# Reading an Antibody Interface on an Acyl Carrier Protein

The target is an acyl carrier protein from Streptosporangiales, possibly one domain of a longer protein. Proteins of this family carry growing acyl chains during fatty acid and polyketide synthesis.

Target sequence: MTISLNDMVEIWREVLMVDDVGPRSDFFDLGGHSLTATRIVQRVEQACGVRLPVSAVHDHPTPEALTALLGTPRFTGR

The binder is an antibody Fv, a VH paired with a VL.

Starting design: VH: QVQLVESGGGVVQPGRSLRLSCAASGFTVSEYDMHWVRQAPGKGLEWVALIIRLFSKTYYADSVKGRFTISRDNSKNTVYLQVNTLRAEDTALYYCARGGDPNSYNADTTLAYWGQGTLVTVSS VL: QSVLTQPPSVSAAPGQMVTISCSGSSSNIGLKGVSWYQHLPGTAPKLLIYDNNKRPSGIPDRFSGSKSGTSVTLGITGLQTGDEADYYCGTRDDGTRSIVFGGGTKLTVL

Structure prediction before any mutation:
């Protein structure tokens, strides 16, 4: 399964326990920390099989940015 | 072309059960959120149940929790609603609907395509 | 009572315009995109507007939507007899995945 923007928003809502998550909501502004970043990358792997480093959440700290990272050729299996 | 065709409705006595089906064509049901919405005679639309694409998680209206179960069979491209312990107030036309584009932020607020509905009448 | 409030009916002559209001709260319309549906009796409901003011392909531009605070409005211009239908607003409630609808508005074209 390819993760969509709406899927990423859903993962963030569940992991950060915040319903008001948009495409540009900042991970750190929502109260993100190392444990929640770990849970996000675990949920991403569970959904699409891609293993991200925890640093990917820090470097791409919005649902839009992290979803865009997964859409690059390195992660689409092409 | 997107199509949704509901079936399995009928006239049943209170306390009985039915299984409603929604056969989808023109898209893969596992790639979208799928909903059931009902309309009682002379009333407005009432959302009933949802199965989301992510992990197949399910959600229900309070009026049907514990009695109704939404599911899907990806090999048949079909969504089901098991309606148990039926009551008179469950009498309605039951619609299947597909959610919005999963790549859209607001996909979870939109019912983009609808079927024609299947009628459930609960009568003693 | 429905969570979203709509007038029960509106009417106008062919060629005229109407607006249909839909009022909610900060937990739904105030935070979420709103959709409008047309329901002709005996047919499937049809999406007219999504995300407050966007039209899906095939919906003529005489249908429009707008949002102000916790309320949205559907505008219909150049009324035709074929526009006679029930119209519903709908959105997601905050904190749940449930969809909430307005009670519906019957449009009569006289």
């Amino acid at each position: 399964m390819t993760i969509s923007l709406n899927d990423m928003v859903e993962i963030w809502r569940e992991v950060l326990m915040v319903d008001d998550v948009g495409p540009r909501s900042d991970f750190f502004d929502l109260g993100g920390h190392s444990l929640t970043a770990t849970r996000i990358v675990q949920r991403v792997e569970q959904a699409c099989g891609v293993r991200l480093p925890v640093s990917a959440v820090h470097d791409h700290p919005t649902p839009e940015a992290l979803t865009a990272l997964l859409g690059t050729p390195r992660f689409t299996g092409r | 072309q997107v199509q949704l065709v509901e079936s399995g409705g009928g006239v049943v006595q209170p306390g009985r059960s039915l299984r409603l089906s929604c056969a989808a064509s023109g898209f893969t049901v596992s790639e979208y959120d799928m909903h059931w919405v009902r309309q009682a005679p002379g009333k407005g639309l009432e959302w009933v149940a949802l199965i989301i694409r992510l992990f197949s998680k399910t959600y229900y209206a309070d009026s049907v929790k514990g009695r109704f179960t939404i599911s899907r069979d990806n090999s048949k491209n079909t969504v089901y609603l098991q309606v148990n312990t039926l009551r008179a107030e469950d009498t309605a036309l039951y619609y299947c609907a597909r959610g919005g584009d999963p790549n859209s932020y607001n996909a979870d607020t939109t019912l983009a395509y609808w079927g024609q509905g299947t009628l459930v009448t609960v009568s003693s | 009572q429905s969570v979203l409030t709509q007038p029960p009916s509106v009417s106008a002559a062919p060629g005229q315009m109407v607006t249909i209001s839909c009022s909610g709260s900060s937990s739904n319309i105030g935070l979420k995109g709103v959709s409008w549906y047309q329901h002709l009796p005996g047919t499937a409901p049809k999406l007219l507007i999504y995300d407050n003011n966007k039209r899906p392909s095939g919906i003529p531009d005489r249908f429009s939507g707008s949002k102000s605070g916790t309320s949205v409005t559907l505008g219909i211009t150049g009324l035709q007899t074929g526009d006679e239908a029930d119209y519903y607003c709908g959105t997601r409630d905050d904190g749940t995945r449930s969809i909430v609808f307005g009670g519906g508005t019957k449009l009569t074209v006289l």

Residues are numbered sequentially along each chain. The structures and effects described here are plausible but unverified: all are computed by a structural model, and none is measured.

In the starting design, VH does most of the work. Its CDR-H2 lies along the target's first helix: Arg53 forms a salt bridge with Asp7 and a hydrogen bond to the backbone of Thr2, Ile52 and Leu54 rest on Glu10, Lys57 pairs with Glu14, and Phe55 covers Gln46 and Ala47. In CDR-H3, Pro102 bonds through its backbone to Ser4 and Asn6, Ala107 sits against Asn6, Tyr105 covers Gly22 and Pro23, and Asp108 pairs with Arg13. VL faces the acidic loop, where Lys32 and Arg92 both reach the target's Asp19. This design is the first reference.

## 1. VH Asp33 and VL Arg97

What happens with serine in place of Asp33 in VH and lysine in place of Arg97 in VL? Asp33, in CDR-H1, only grazes the target's Asn6, while Arg97, in CDR-L3, forms a salt bridge with Glu10.

Prediction: the double edit is predicted to be beneficial, and both changes enter the reference. Lys97 now pairs with Asp19 instead of Glu10, and Ser33 makes no lasting contact. Lysine keeps the positive charge that suits this acidic surface, but the two edits' shares cannot be separated.

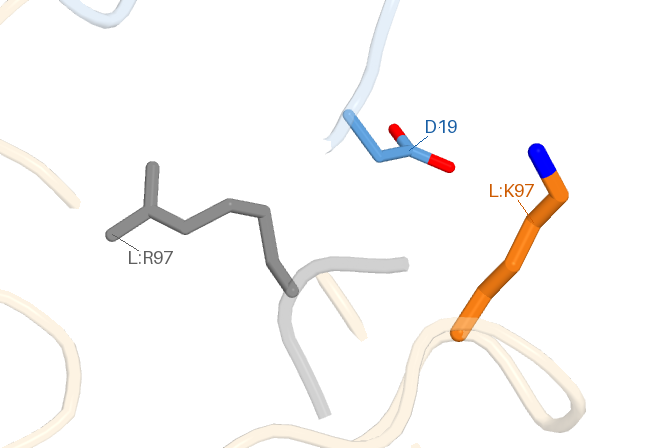
Lysine (orange) in place of VL Arg97 (gray), near the target's Asp19 (blue), with the old binder laid onto the new pose. The close-ups each come from a single predicted structure, whose polar contacts are dashed; some don't hold up in repeat predictions, and the text doesn't count them.

## 2. VH Phe55

Would leucine in place of Phe55 serve as well? This CDR-H2 phenylalanine covers the target's Gln46 and Ala47.

Prediction: this design is expected to be a weaker binder, and Phe55 stays. Leu55 still touches Gln46 but no longer Ala47. The likely reason is size: leucine offers less surface than an aromatic ring.

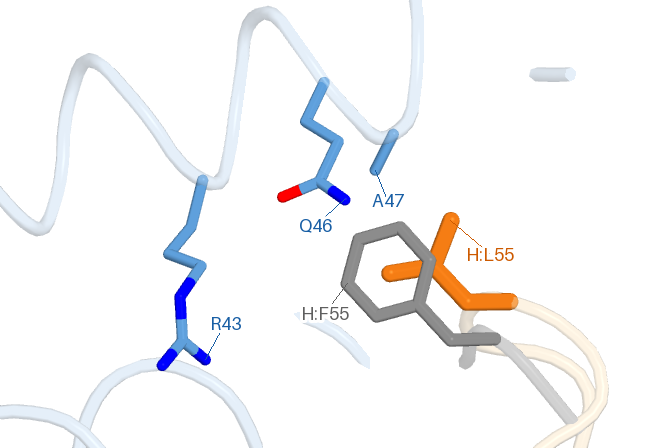
Leucine in place of VH Phe55, with the target's Arg43, Gln46 and Ala47.

## 3. VH Asn103

How much does threonine in place of Asn103 matter? The asparagine, in CDR-H3, lies at the margin of the interface, just brushing the target's Ser4 and Leu5.

Prediction: predicted affinity decreases, so the reference is unchanged. Thr103 brushes the same two residues. The only recorded loss is distant, a hydrogen bond from VL Lys32 to the backbone of Asp19, and the contacts do not really explain the result.

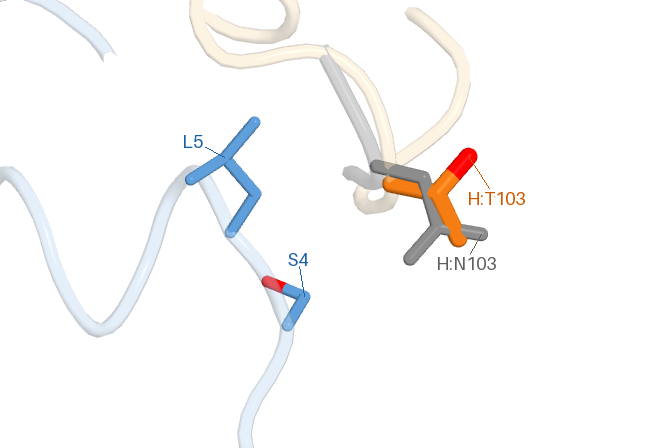
Threonine in place of VH Asn103, with the target's Ser4 and Leu5.

## 4. VH Ala107

Can histidine in place of Ala107 gain something from the target's Asn6? The small CDR-H3 alanine simply rests against that residue.

Prediction: the edit is predicted to be strongly deleterious, and Ala107 is kept. His107 does gain a hydrogen bond to Asn6, yet the backbone pairing between VH Pro102 and Asn6 disappears. The bulkier ring probably disturbs the loop around it.

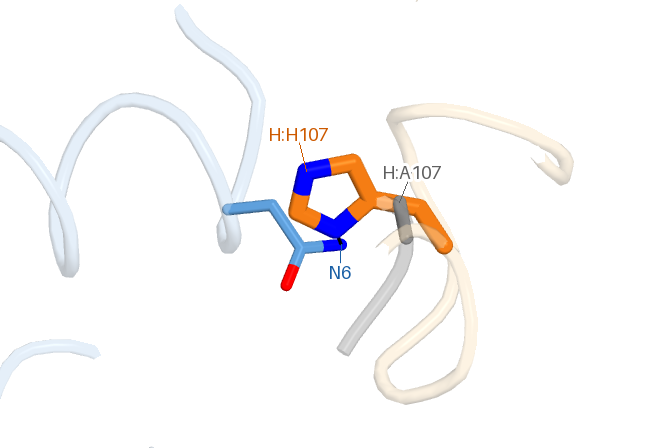
Histidine in place of VH Ala107, with the target's Asn6.

## 5. VH Ala107, with a flexible side chain

What if the replacement for Ala107 is glutamine, which is polar but has no ring? The contact at stake is the same one with Asn6.

Prediction: this design is less likely to bind, by the model, and the reference stands. Gln107 still rests on Asn6, and CDR-H2 even gains contacts, including a salt bridge from Lys57 to Glu10. These do not make up the difference; the added size at position 107 may again be the cost.

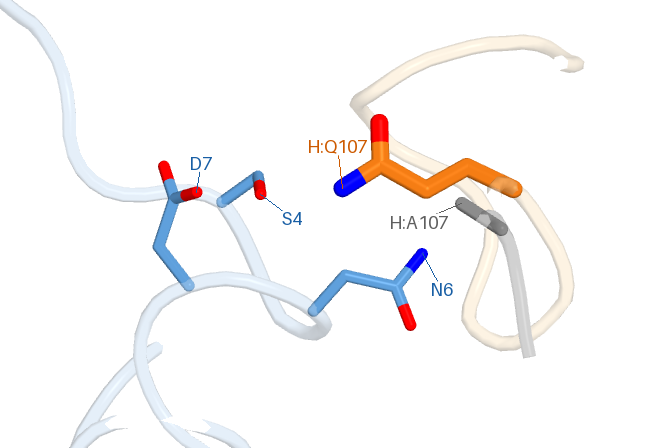
Glutamine in place of VH Ala107, with the target's Ser4, Asn6 and Asp7.

## 6. VH Thr109

What does arginine do in place of Thr109? This threonine, near the end of CDR-H3, has no lasting contact with the target.

Prediction: predicted affinity increases, and Arg109 joins the reference. The contacts do not explain why. Arg109 lies near the target's Arg13, a like charge that should be mildly unfavorable, and Lys32 of VL loses its bond to the Asp19 backbone. One gain is a hydrogen bond from the backbone of Ala107 to Asn6.

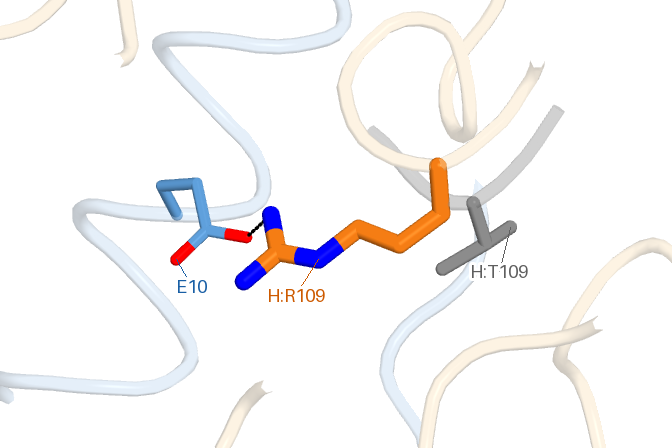
Arginine in place of VH Thr109, with the target's Glu10.

## 7. VH Ala107 and VL Ser26

Does a greasy side chain fare differently? Isoleucine takes the place of Ala107 in VH, alongside threonine in place of Ser26 in VL. Ala107 contacts Asn6 through both its side chain and its backbone; Ser26, in CDR-L1, has no lasting contact.

Prediction: the pair is predicted to be deleterious, and neither edit is kept. Ile107 adds a contact with Val9, but VH Asp108 loses its hydrogen bond to Asn6 and VL Arg92 its salt bridge with Asp19. Crowding by isoleucine is a plausible cause, though the edits were not tested apart.

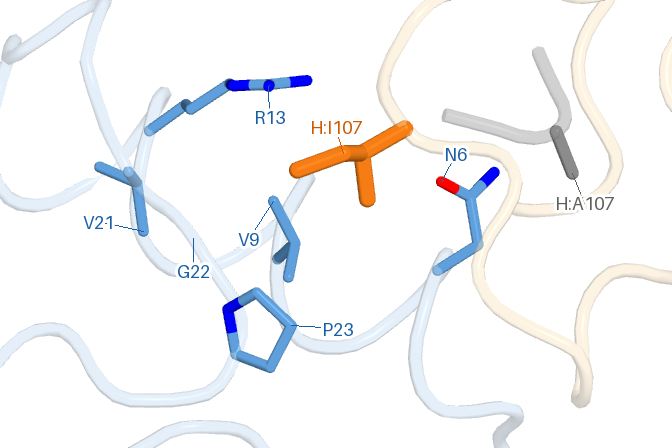
Isoleucine in place of VH Ala107, with the target's Asn6, Val9, Arg13, Val21, Gly22 and Pro23, and the old binder laid onto the new pose.

## 8. VL Asp94

Is an acidic residue useful beside an acidic loop? Tyrosine replaces Asp94 in CDR-L3, which rests on the target's Asp19 while its negative charge sits close to Asp19 and Asp20.

Prediction: the edit is predicted to be neutral, and the reference keeps Asp94. Tyr94 still rests on Asp19 without the like charge, and VH Phe55 gains contact with Arg43. VL Leu31, however, lets go of Asp20, so gains and losses may roughly cancel.

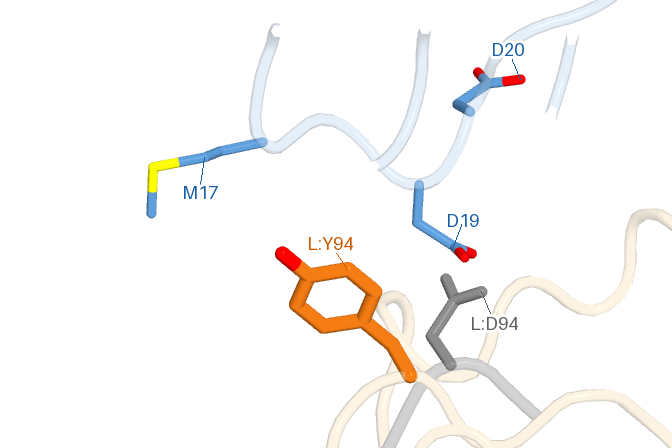
Tyrosine in place of VL Asp94, with the target's Met17, Asp19 and Asp20.

## 9. VH Asp108

How much rests on the side chain of Asp108? Glycine takes its place in CDR-H3. In the reference, this aspartate hydrogen-bonds to the target's Asn6, although it also sits near the like-charged Glu10.

Prediction: this design is expected to be a much weaker binder, and Asp108 stays. The model finds no dependable placement for the complex, so new contacts cannot be read. Glycine has no side chain with which to replace the lost polar contact, which is the likely problem.

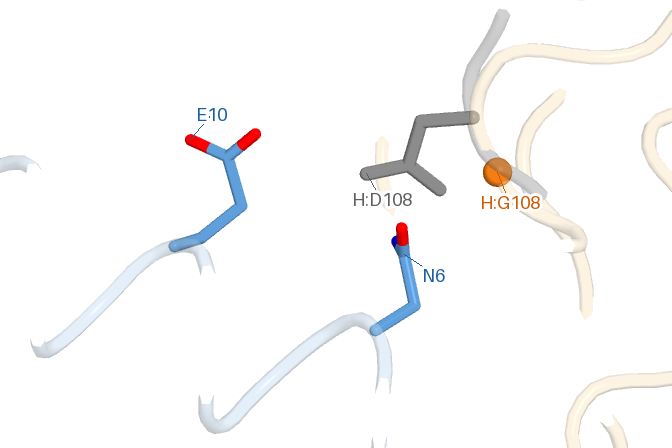
Glycine in place of VH Asp108, laid onto the earlier design's pose, with the target's Asn6 and Glu10.

## 10. VH Arg53 and Leu54

Can the tip of CDR-H2 be rebuilt with lysine in place of Arg53 and proline in place of Leu54? Arg53 holds Asp7 by a salt bridge and Thr2 by a hydrogen bond to its backbone; Leu54 covers Glu10 and Ile11.

Prediction: predicted affinity drops sharply, and both original residues remain. No reliable pose emerges. Lysine keeps the charge, while proline is rigid and may not suit the loop, but the pair does not reveal which edit does the damage.

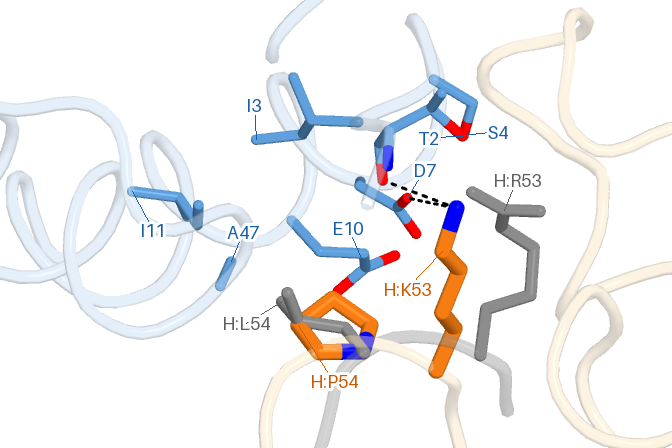
Lysine in place of VH Arg53 and proline in place of VH Leu54, with the target's Thr2, Ile3, Ser4, Asp7, Glu10, Ile11 and Ala47.

## 11. VL Arg92

Does the acidic loop need the charge of Arg92? Serine replaces this CDR-L3 arginine, which forms a salt bridge with the target's Asp19.

Prediction: the design is less likely to bind, by the model, and Arg92 is retained. Ser92 makes no lasting contact, and Lys32 of VL also loses its salt bridge with Asp20. Lys97 gains one with Glu10, apparently too little to compensate. Serine's lack of charge is the likely cause.

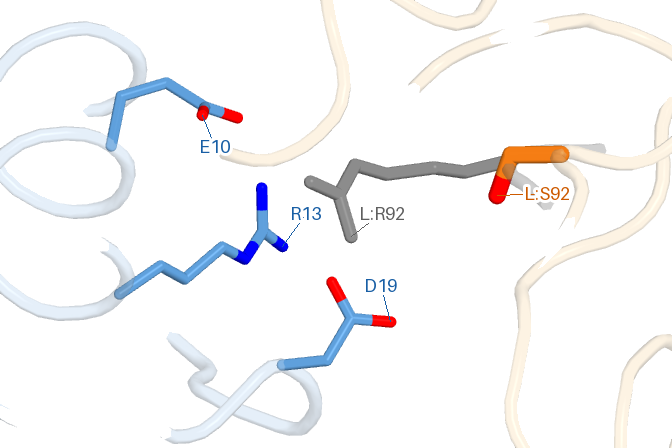
Serine in place of VL Arg92, with the target's Glu10, Arg13 and Asp19.

## 12. VH Ala107, with a compact polar side chain

Might asparagine, shorter than glutamine, fit in place of Ala107? The alanine rests on Asn6 and bonds to it through its backbone.

Prediction: the edit is predicted to be deleterious, leaving the reference as it was. Asn107 keeps neither contact. Nearby, Pro102 and Asn103 gain contact with Ser4, but Tyr105 leaves Leu5 and Asp108 loses its bond to Asn6. Even this modest increase in size seems poorly tolerated.

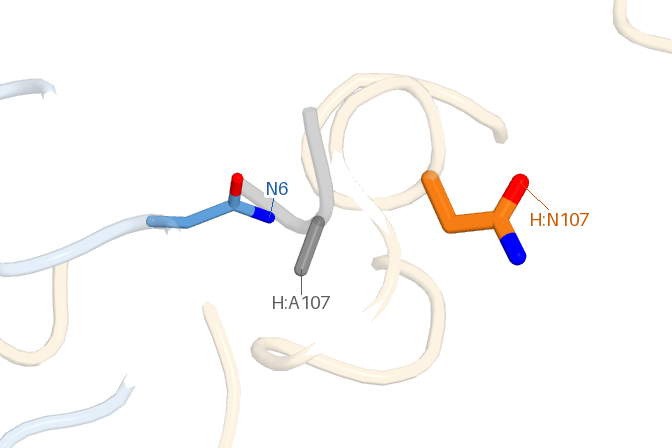
Asparagine in place of VH Ala107, with the target's Asn6.

## 13. VH Asp108, with a greasy side chain

Could leucine in place of Asp108 trade polarity for packing? The aspartate offers a hydrogen bond to Asn6 and an awkward closeness to Glu10.

Prediction: a much weaker binder is expected, and Asp108 remains. The complex has no pose that can be trusted. Leucine removes the unfavorable charge, but it cannot hydrogen-bond through its side chain, which probably matters more.

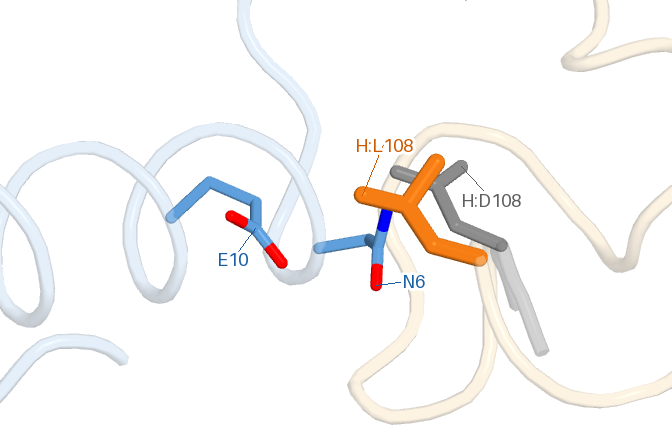
Leucine in place of VH Asp108, laid onto the earlier design's pose, with the target's Asn6 and Glu10.

## 14. VH Arg53 and VL Leu31

What follows from histidine in place of Arg53 in VH, together with tyrosine in place of Leu31 in VL? Arg53 holds Asp7 and the Thr2 backbone; Leu31, in CDR-L1, rests on Asp20.

Prediction: the combination is predicted to be strongly deleterious, and neither edit is adopted. The model cannot place the complex with confidence. Histidine is a weaker positive partner for Asp7 than arginine, a plausible factor, but the contribution of Tyr31 is unknown.

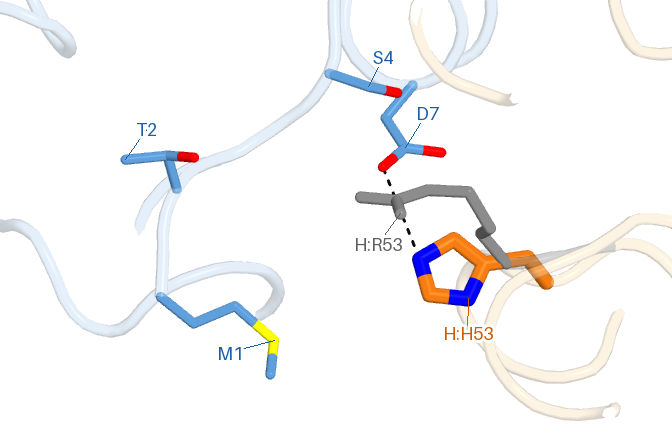
Histidine in place of VH Arg53, with the target's Met1, Thr2, Ser4 and Asp7.

## 15. VH Ser104

Can an aromatic residue help from the edge of the interface? Tyrosine replaces Ser104 in CDR-H3, which only skims the target's Asn6.

Prediction: by the model, this design is far more likely to bind, and Tyr104 enters the reference. Tyr104 itself still only skims Asn6. Its neighbors change more: Tyr105 and Asp108 gain backbone hydrogen bonds to Asn6, and Asn106 bonds to Arg13, while Ala107 gives up its backbone bond. Tyrosine may help the loop settle, but its own contacts do not explain so large an effect.

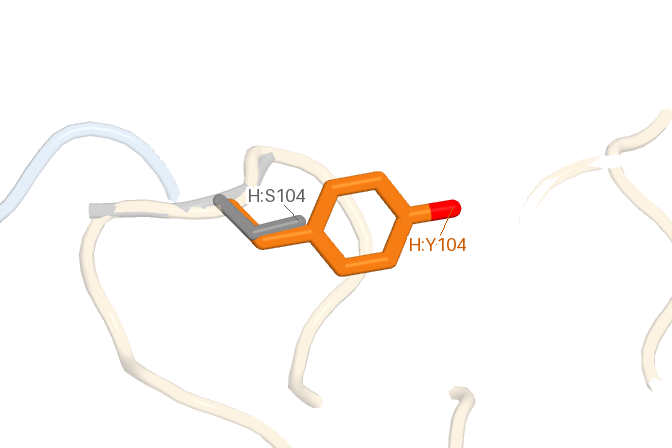
Tyrosine in place of VH Ser104, with no target residue close enough to be drawn.

## 16. VH Arg53 and VL Asp94

Can tyrosine stand in for Arg53 in VH while threonine replaces Asp94 in VL? Arg53 still has its salt bridge with Asp7 and its bond to the Thr2 backbone; Asp94 sits near the like-charged Asp19 and Asp20.

Prediction: predicted affinity falls steeply, and the reference holds. No trustworthy pose results. Tyrosine cannot supply the positive charge that Asp7 pairs with, a likely contributor, though the edits are not separated.

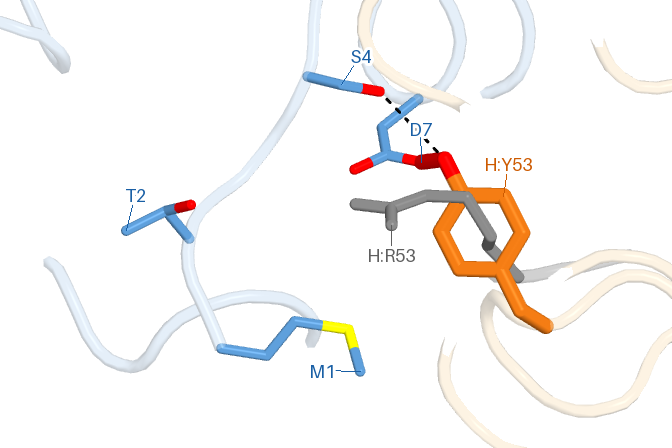
Tyrosine in place of VH Arg53, with the target's Met1, Thr2, Ser4 and Asp7.

## The final design

The overall best design carries serine at position 33, tyrosine at 104 and arginine at 109 in VH, and lysine at 97 in VL. It is predicted to be a far stronger binder than the starting design.

Final design: VH: QVQLVESGGGVVQPGRSLRLSCAASGFTVSEYSMHWVRQAPGKGLEWVALIIRLFSKTYYADSVKGRFTISRDNSKNTVYLQVNTLRAEDTALYYCARGGDPNYYNADRTLAYWGQGTLVTVSS VL: QSVLTQPPSVSAAPGQMVTISCSGSSSNIGLKGVSWYQHLPGTAPKLLIYDNNKRPSGIPDRFSGSKSGTSVTLGITGLQTGDEADYYCGTRDDGTKSIVFGGGTKLTVL

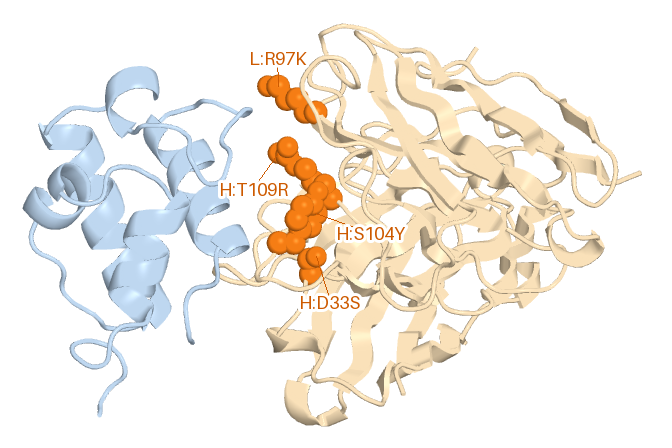
The whole final complex, with the target in pale blue, the binder in pale orange, and the side chains that differ from the start as orange spheres.

## What this target wants from a binder

The predictions favor a CDR-H2 that grips the first helix. Arginine at VH 53 looks valuable beside Asp7: every design that replaces it fares much worse, though always with a second edit. An aromatic residue at 55 is favored over leucine to cover Gln46 and Ala47.

In CDR-H3, the predictions favor keeping position 107 small, since histidine, glutamine, asparagine and, in a paired edit, isoleucine all do worse than alanine. Position 108 calls for aspartate, whose bond to Asn6 neither glycine nor leucine can replace. Tyrosine at 104 and arginine at 109 are both favored, for reasons the contacts leave partly open; in the final complex, Arg109 does form a salt bridge with Asp19.

From VL, the acidic loop at Asp19 and Asp20 calls for positive charge. Arg92 is favored over serine, and Lys32 pairs with both aspartates. Lysine at 97 arrived with a second edit and has no lasting contact in the final complex, so its value is less certain. Position 94 seems tolerant, as tyrosine there is neutral.

What to avoid, by these predictions, is bulk at VH 107, loss of the aspartate at VH 108, and loss of positive charge facing the target's acidic residues.